Changing a minibinder against a 2OG-Fe(II) oxygenase

The target was a 2OG-Fe(II) oxygenase, or possibly one domain of it.

Target sequence: MFNWEPGRQGTGYEKLKIWNRWRYFSQFKWDIYLLRYPTGSGIPKHRDPVPKHRHYRLNIYLRNAKAGGVPEHDGAIISNRFFTLFRPDIHEHSVSTVTVGTRYVLSIGLSKLVVE

Starting binder: DDDDDDDDRFLIRVLRRLRRAGDNPEAYQEAAHELFTRMRRELRRVLEDFFRDGDEDELVRRLRRLYRRYAPPLRVVFEKLFDDKVEQFFRRR

Folding the sequences together gives this model.
């Protein structure tokens, strides 16, 4: 039985874990979540730094909210209305409050340990 | 021909393009964009079926299957981001 869990920021969005294989690549940590943003949810502007890691995230937009739920990113490697590939560890990003409908995103993250 | 065979040919072609792009940011971006576009199309089909039938277990099973098929080129996409030339190019933007 797979269960929806609240997102880390506690702002009403929910996540469904699809895949997590941390130990197969000692330098690499992968995560895959299906994200659900019901009406009333969002994520305020933030960053997700991870000490000693470089972190990349691909968000693939599967269903937009009818109103609100607009993603914003201070920087991105690839970004358009269908997906964004970016560094959440160094760029601020947000999702405005969903006012009508529900937003769905498939989110794929990769963190690599970097020695400096 | 099987639909799986056509999908395999696409994924092999994209993986080859990603590897041949080397540290060229524009070629990398084009190949990654093509990969993400195809992946999104398939993901949307899975989600629409879930909206119709409400079967969360099938939703997860199909998402895992898609991830496993797309994993090789996805790994190359992410691993190339640790090439400083590619990453520095996008940081200037």
């Amino acid at each position: 039985m797979f269960n929806w869990e609240p997102g880390r920021q506690g702002t009403g969005y929910e996540k469904l874990k699809i895949w997590n294989r941390w130990r197969y690549f000692s330098q690499f940590k992968w995560d895959i979540y299906l994200l659900r943003y019901p009406t009333g949810s969002g994520i305020p502007k933030h960053r997700d730094p991870v000490p000693k890691h470089r972190h990349y995230r691909l968000n693939i937009y599967l269903r937009n909210a009818k109103a609100g739920g607009v993603p914003e990113h201070d920087g991105a490697i690839i970004s358009n209305r269908f997906f964004t590939l970016f560094r959440p560890d160094i760029h601020e990003h947000s999702v405005s409050t969903v006012t009508v409908g529900t937003r769905y995103v498939l989110s794929i993250g990769l963190s690599k340990l970097v020695v400096e | 021909d099987d639909d799986d065979d056509d999908d395999d040919r696409f994924l092999i072609r994209v993986l080859r393009r990603l590897r041949r792009a080397g540290d060229n940011p524009e070629a990398y971006q084009e190949a990654a964009h093509e990969l993400f576009t195809r992946m999104r199309r398939e993901l949307r089909r899975v989600l629409e079926d879930f909206f119709r039938d409400g079967d969360e277990d099938e939703l997860v099973r199909r998402l895992r299957r898609l991830y496993r098929r797309y994993a090789p080129p996805l790994r190359v996409v992410f691993e190339k981001l640790f090439d400083d030339k590619v990453e520095q190019f996008f940081r200037r933007r």

Every structure and binding effect described here was computed, and none was measured.

The first step changed the starting binder, our initial reference, at Tyr28 to Ile, Arg75 to Phe and Leu81 to Met. Tyr28, in helix 2, grazed the target's Ile77 and Leu85. In helix 3, Arg75 lay against the target's Phe25, while Leu81 nestled among Tyr56, Ile77 and Leu85 and made a backbone hydrogen bond to Tyr56. The combination was predicted to impair binding severely. No reliable complex emerged, and no single change could be blamed.

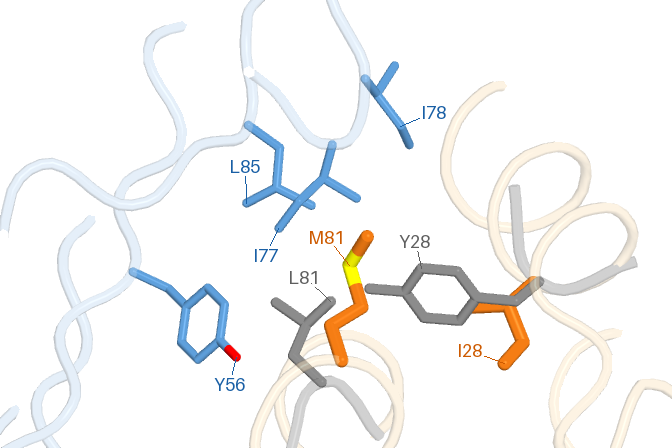
Leu81 to Met and Tyr28 to Ile, overlaid on the reference pose near target Tyr56, Ile77 and Leu85, with old side chains gray, new ones orange and target residues blue. Dashes in these pictures mark polar contacts in a single prediction; the description keeps to bonds found in a majority of the models.

Next came Arg40 to Leu, in helix 2. The arginine rested on the target's Ile60 and Phe82 and hydrogen-bonded to the backbone of Tyr61. This variant was expected to be a much weaker binder, and its placement became uncertain. Leucine can cover hydrophobic surface, but its side chain cannot donate a hydrogen bond, which probably mattered here.

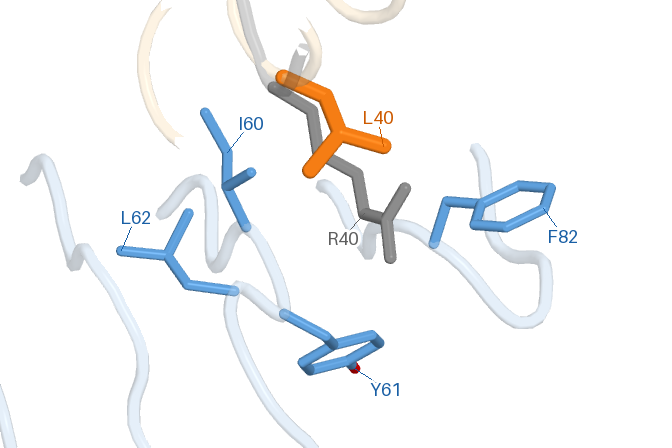
Arg40 to Leu, with target Ile60, Tyr61 and Phe82.

Gln29, a helix 2 residue leaning on the target's Ile78, was then changed to Arg. Predicted binding stayed about the same, so the reference stood. Arginine kept the contact, presumably through its similar hydrocarbon stem, and the binder's Glu87 gained a hydrogen bond to the target's Tyr56.

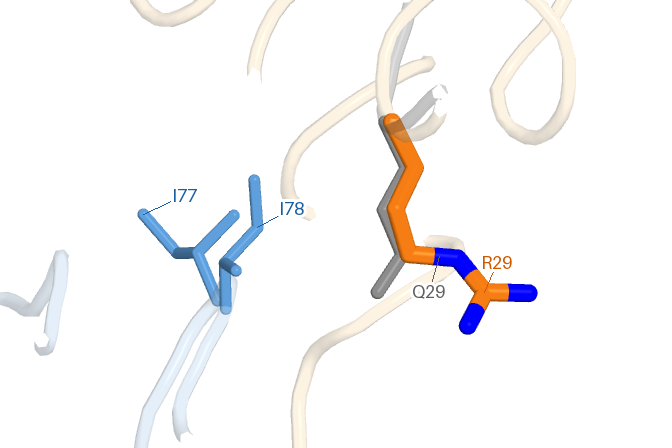
Gln29 to Arg, beside target Ile77 and Ile78.

The fourth step changed only Leu81 to Tyr, at the site formed by the target's Tyr56, Ile77 and Leu85. It was predicted to impair binding sharply, leaving no dependable pose. A rigid ring with a polar tip may fit poorly in a space that suited leucine.

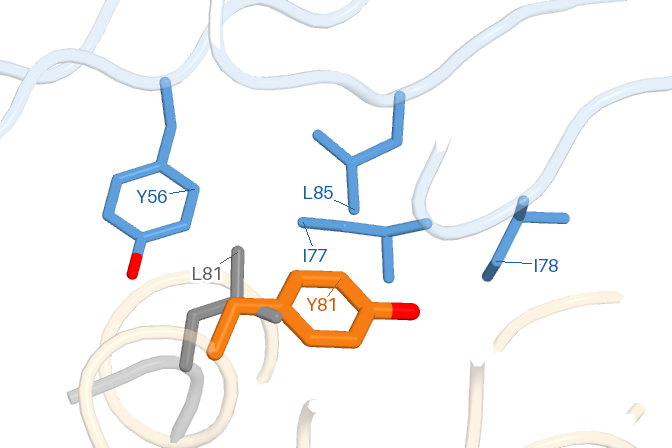
Leu81 to Tyr, among target Tyr56, Ile77 and Leu85.

Glu48 to Trp altered a helix 2 position with no lasting target contact. A far weaker binder was expected. Tryptophan found no steady partner either, and the binder's Arg68 lost touch with the target's Trp19. The contacts did little to explain so large an effect.

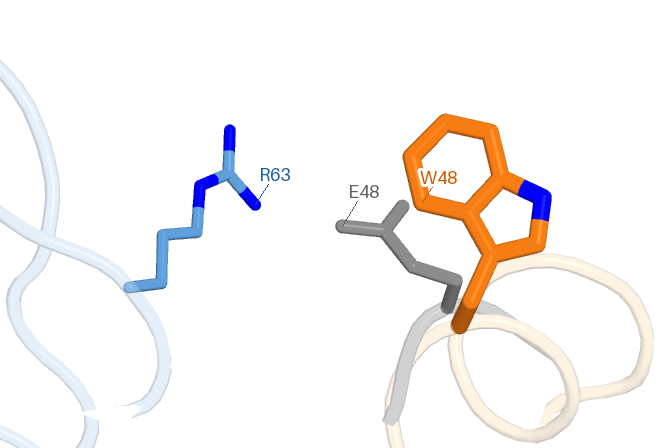
Glu48 to Trp, shown with target Arg63.

Helix 3 then received Val60 to Leu, Arg64 to Phe and Arg75 to Asp. Val60 sat against the target's Phe2, Leu16 and Ile18. Arg64 lay on Phe2 and Trp19 and hydrogen-bonded to the Ile18 backbone, and Arg75 touched Phe25. Together the changes were predicted to impair binding greatly. Leu60 retained only Phe2, Phe64 only Trp19, and Asp75 merely brushed Trp30. The binder's Glu56 also lost its hydrogen bond to the target's Trp4. This end of the interface seemed to loosen as a whole.

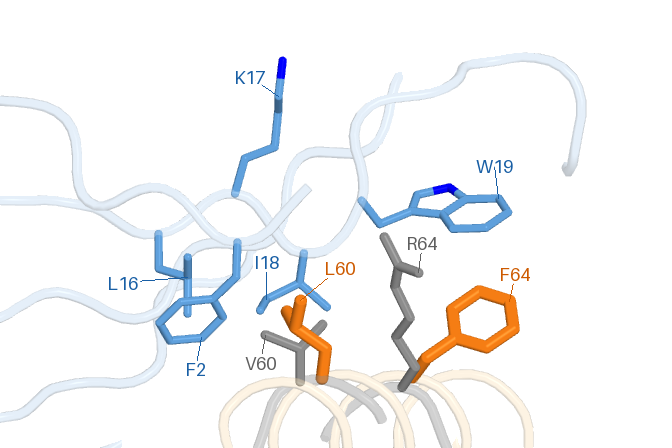
Val60 to Leu and Arg64 to Phe, with target Phe2, Leu16, Ile18 and Trp19.

The seventh step combined Phe36 to Val, Phe82 to Glu and Phe90 to Val. From helix 2, Phe36 covered the target's Leu58, Phe83 and Leu85. From helix 3, the binder's Phe82 reached Phe28, Arg54, Tyr56, Leu110 and Lys112, while Phe90 in helix 4 met Ile77. The result was expected to be a much weaker binder and could not be placed reliably. Losing so much aromatic surface probably outweighed any attraction between the glutamate and the target's positive charges.

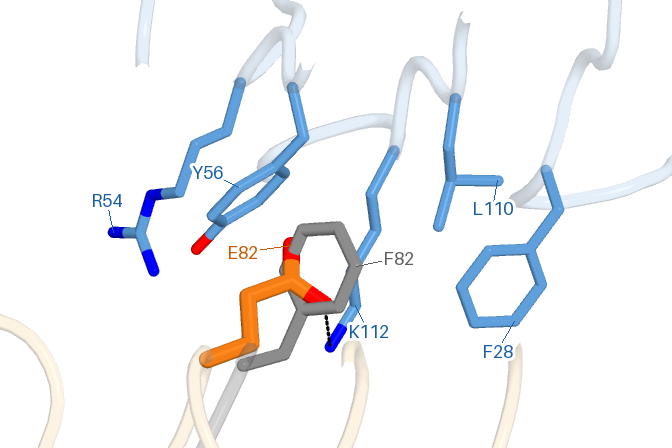
Phe82 to Glu, with target Phe28, Arg54, Tyr56, Leu110 and Lys112.

Thr37 to Trp, Leu81 to Val and Glu87 to Tyr followed. Thr37 in helix 2 skimmed the target's Phe83, Leu81 occupied its site by Tyr56, and Glu87 in helix 4 formed a salt bridge with the target's Arg87. This set was predicted to impair binding. Trp37 lay on the target's Phe82 and Phe83, and Tyr87 on Ile77 and Arg87, but the salt bridge was gone. The shorter Val81 kept the backbone bond but no longer reached Leu85. The new ring contacts apparently did not cover the losses.

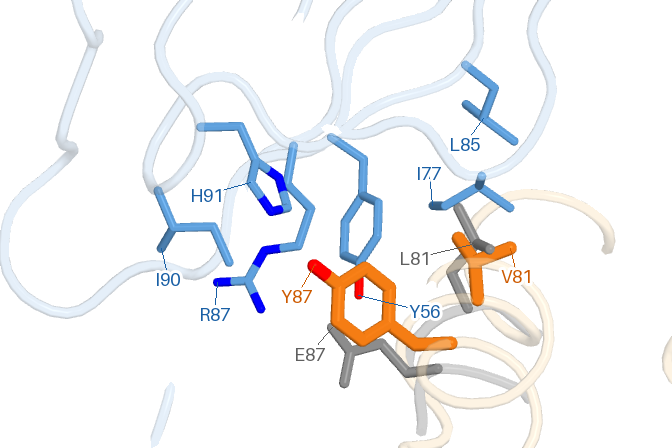
Leu81 to Val and Glu87 to Tyr, with target Tyr56, Ile77, Leu85 and Arg87.

In helix 3, Leu74 was changed to Asn. The leucine made only glancing contact with the target's Trp30, Leu58 and Ile108. The change was predicted to impair binding heavily. Asparagine had the same faint contacts, but elsewhere the target's Ile78, Asn80 and Leu16 lost their hold on the binder's Gln29, His33 and Val60. A polar amide in these greasy surroundings may have unsettled the helices.

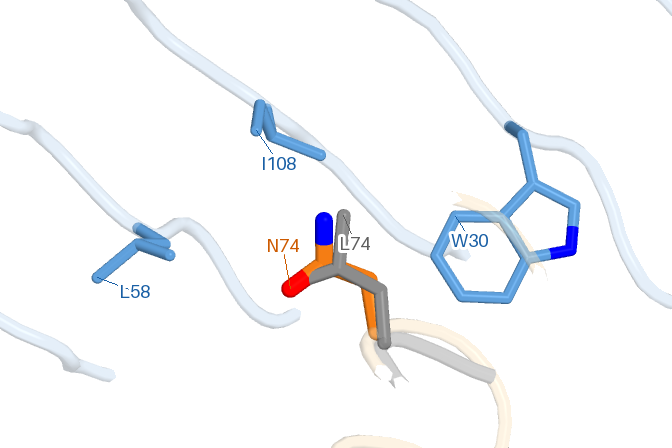
Leu74 to Asn, near target Trp30, Leu58 and Ile108.

The tenth step was Arg91 to Leu, at a helix 4 position without a steady target partner. It was predicted to improve binding and became the reference. Leucine lightly touched the target's Arg87, Ile90 and His91. The binder's Tyr67 gained the target's Trp30 and Glu87 hydrogen-bonded to Tyr56, although Arg64 slipped off Trp19. Removing a positive charge near the target's Arg87 may have helped helix 4 settle.

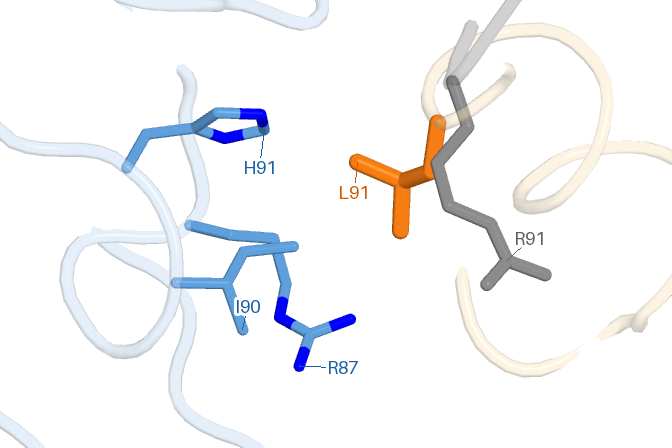
Arg91 to Leu, beside target Arg87, Ile90 and His91.

On this new reference came Phe51 to Tyr, Arg68 to Lys and Leu74 to Tyr. Phe51 in helix 2 rested on the target's Arg63 and Tyr104. In helix 3, Arg68 grazed Trp19, and Leu74 grazed Trp30, Leu58 and Ile108. The variant was expected to be a far weaker binder. Tyr51 added a hydrogen bond to Arg63, Lys68 stayed marginal, and Tyr74 pressed on Trp30 and Ile108, while the binder's Tyr67 lost Trp30. Crowding at position 74 was one possible cause.

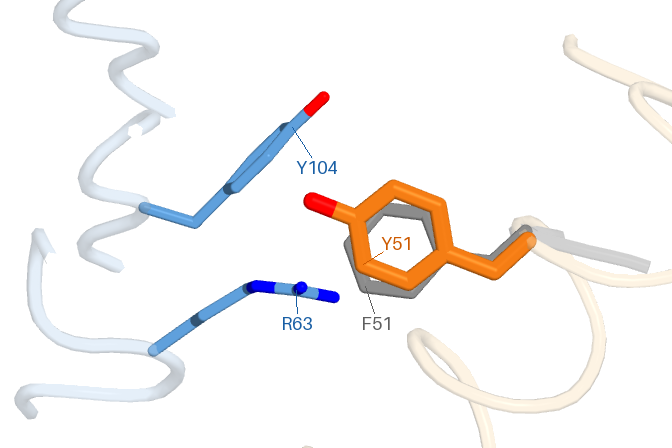
Phe51 to Tyr, with target Arg63 and Tyr104.

Phe78 to Ile changed a helix 3 residue seated against the target's Trp30, Tyr56, Leu85 and Leu110. A large impairment of binding was predicted. Isoleucine fell short of Leu85, as did the binder's Leu81, and the binder's Leu59 and Leu63 came away from the target's Leu34. The broad ring probably helped seat the whole helix in a way that a smaller, branched side chain could not.

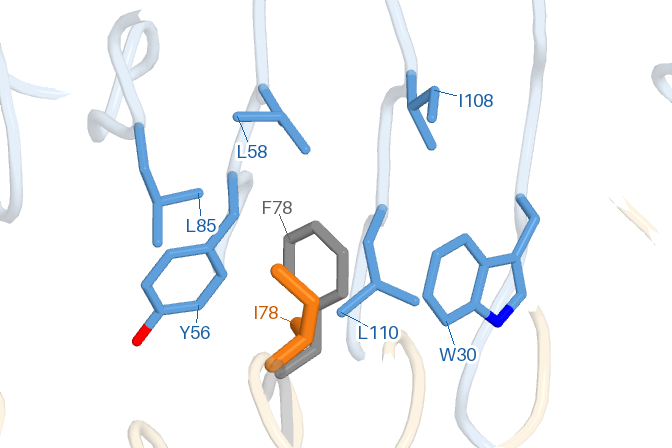
Phe78 to Ile, among target Trp30, Tyr56, Leu85 and Leu110.

The thirteenth step made Phe36 to Leu, Thr37 to Met and Arg44 to Gly, all in helix 2. Phe36 covered the target's Leu58, Phe83 and Leu85, Thr37 skimmed Phe83, and Arg44 lay along Leu62 and hydrogen-bonded to its backbone. These changes were predicted to impair binding badly. Met37 gained the target's Phe82 and Phe83, but Leu36 lost Leu85 and Gly44 held nothing. Glycine's flexibility may also have destabilized the helix.

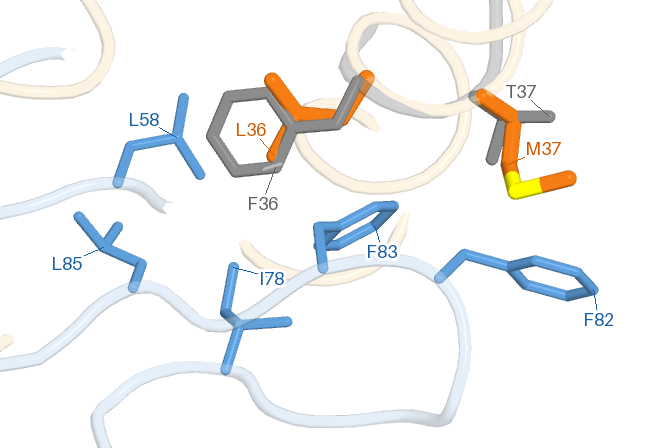
Phe36 to Leu and Thr37 to Met, with target Leu58, Phe82, Phe83 and Leu85.

Phe90, the helix 4 residue on the target's Ile77, was next changed to Leu. Binding was predicted to be essentially unchanged, and the reference stayed. Leucine kept the contact, suggesting that a sizeable hydrophobic side chain sufficed without a ring.

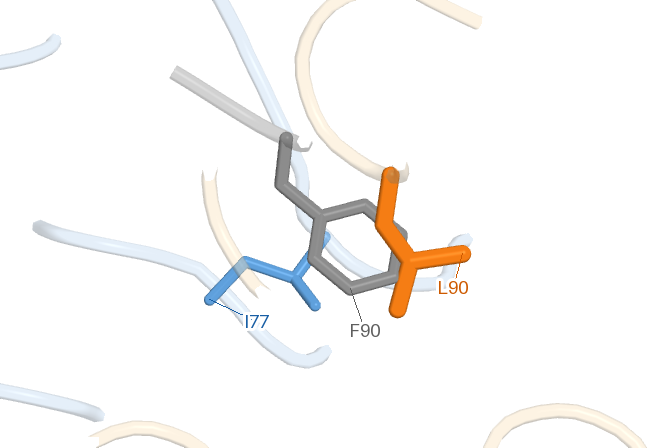
Phe90 to Leu, beside target Ile77.

Tyr67 to Phe removed a hydroxyl from a helix 3 ring touching the target's Trp19, Trp30 and Ile32. The variant was expected to bind about as well as the reference and was not carried forward. Phenylalanine kept the same partners, so the ring was probably what counted.

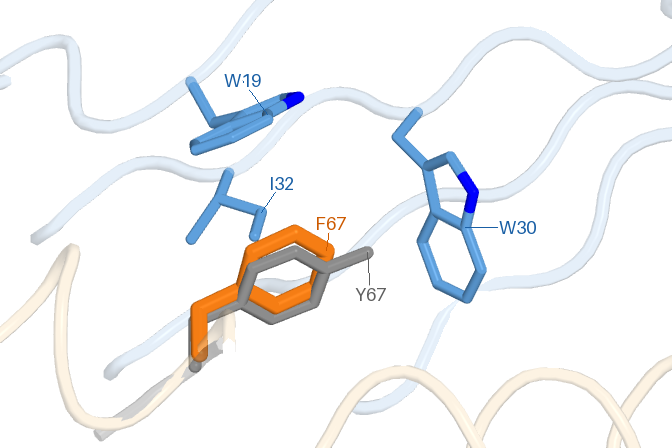
Tyr67 to Phe, with target Trp19, Trp30 and Ile32.

The sixteenth step brought Met39 to Leu, Leu81 to Arg and Arg93 to Tyr. Met39 in helix 2 touched the target's Ile60, Leu81 sat among Tyr56, Ile77 and Leu85, and the terminal Arg93 brushed His91. A much weaker binder was expected, and no trustworthy pose was found. Putting a charge into the hydrophobic Leu81 site was a plausible cause, though it was not tested alone.

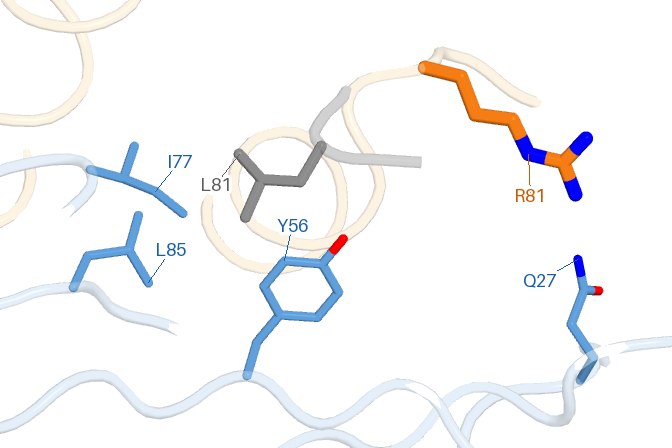
Leu81 to Arg, overlaid on the reference pose near target Tyr56, Ile77 and Leu85.

Then came His33 to Leu, Leu43 to Asn and Arg75 to Ser. In helix 2, His33 hydrogen-bonded to the target's Asn80 and leaned on Phe83, while Leu43 met Ile60, Leu62 and Leu106. Arg75 in helix 3 now only grazed Trp30. The combination was predicted to improve binding and became the reference. Leu33 kept only Phe83, Asn43 lost Ile60, and Ser75 lightly touched Phe25, Phe28 and Trp30. Elsewhere, the binder's Asp57, Leu59 and Leu74 gained contact with the target's Phe2, Leu16 and Trp30, respectively. Helix 3 may have seated more closely, but no single change could be credited.

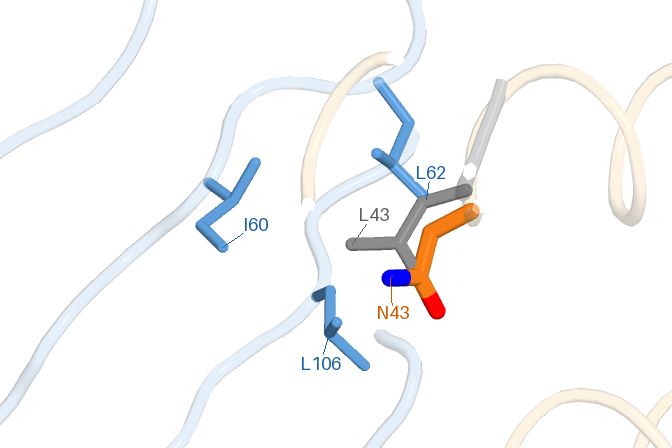
Leu43 to Asn, with target Ile60, Leu62 and Leu106.

That design was the best overall, carrying His33 to Leu, Leu43 to Asn, Arg75 to Ser and Arg91 to Leu. It was expected to be a far stronger binder than the starting design, with a confidently modelled interface.

Final binder: DDDDDDDDRFLIRVLRRLRRAGDNPEAYQEAALELFTRMRRENRRVLEDFFRDGDEDELVRRLRRLYRRYAPPLSVVFEKLFDDKVEQFFLRR

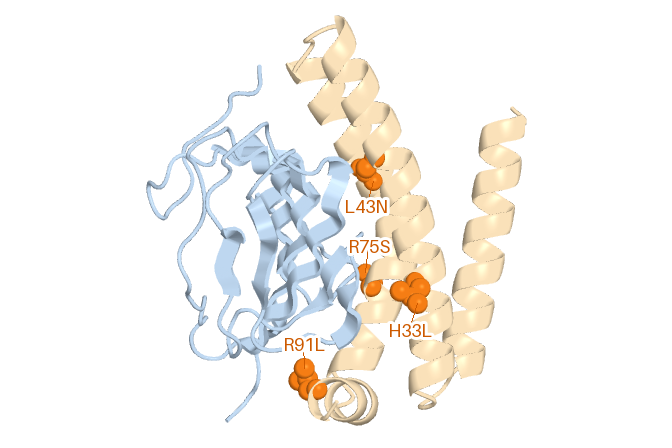
The final complex, with the target pale blue, the binder pale orange and side chains that differ from the start as orange spheres.

The predictions favored a binder that laid helices 2 and 3 across the target's hydrophobic strands. The clearest preferences were for the binder's Phe78 and Leu81, near the target's Tyr56 and Leu85, and a nonpolar leucine at 74 beside Trp30. Binder Phe36, Val60 and Phe82 also carried the interface, though they were changed only in combinations. Arginine was favored at 40, where it bonded to the target's backbone, as Arg44 and Arg64 also did. In helix 4, the favored arrangement had Glu87 pairing with the target's Arg54 and Arg87, and leucine at 91 against Ala76, Ile77 and His91.

There was room for Gln or Arg at binder position 29, Tyr or Phe at 67, and Phe or Leu at 90. The predictions argued against shrinking the central aromatic residues, replacing Leu74 or Leu81 with polar or bulkier side chains, giving up the arginines' hydrogen bonds to the target's backbone, and adding a large ring where it had no partner.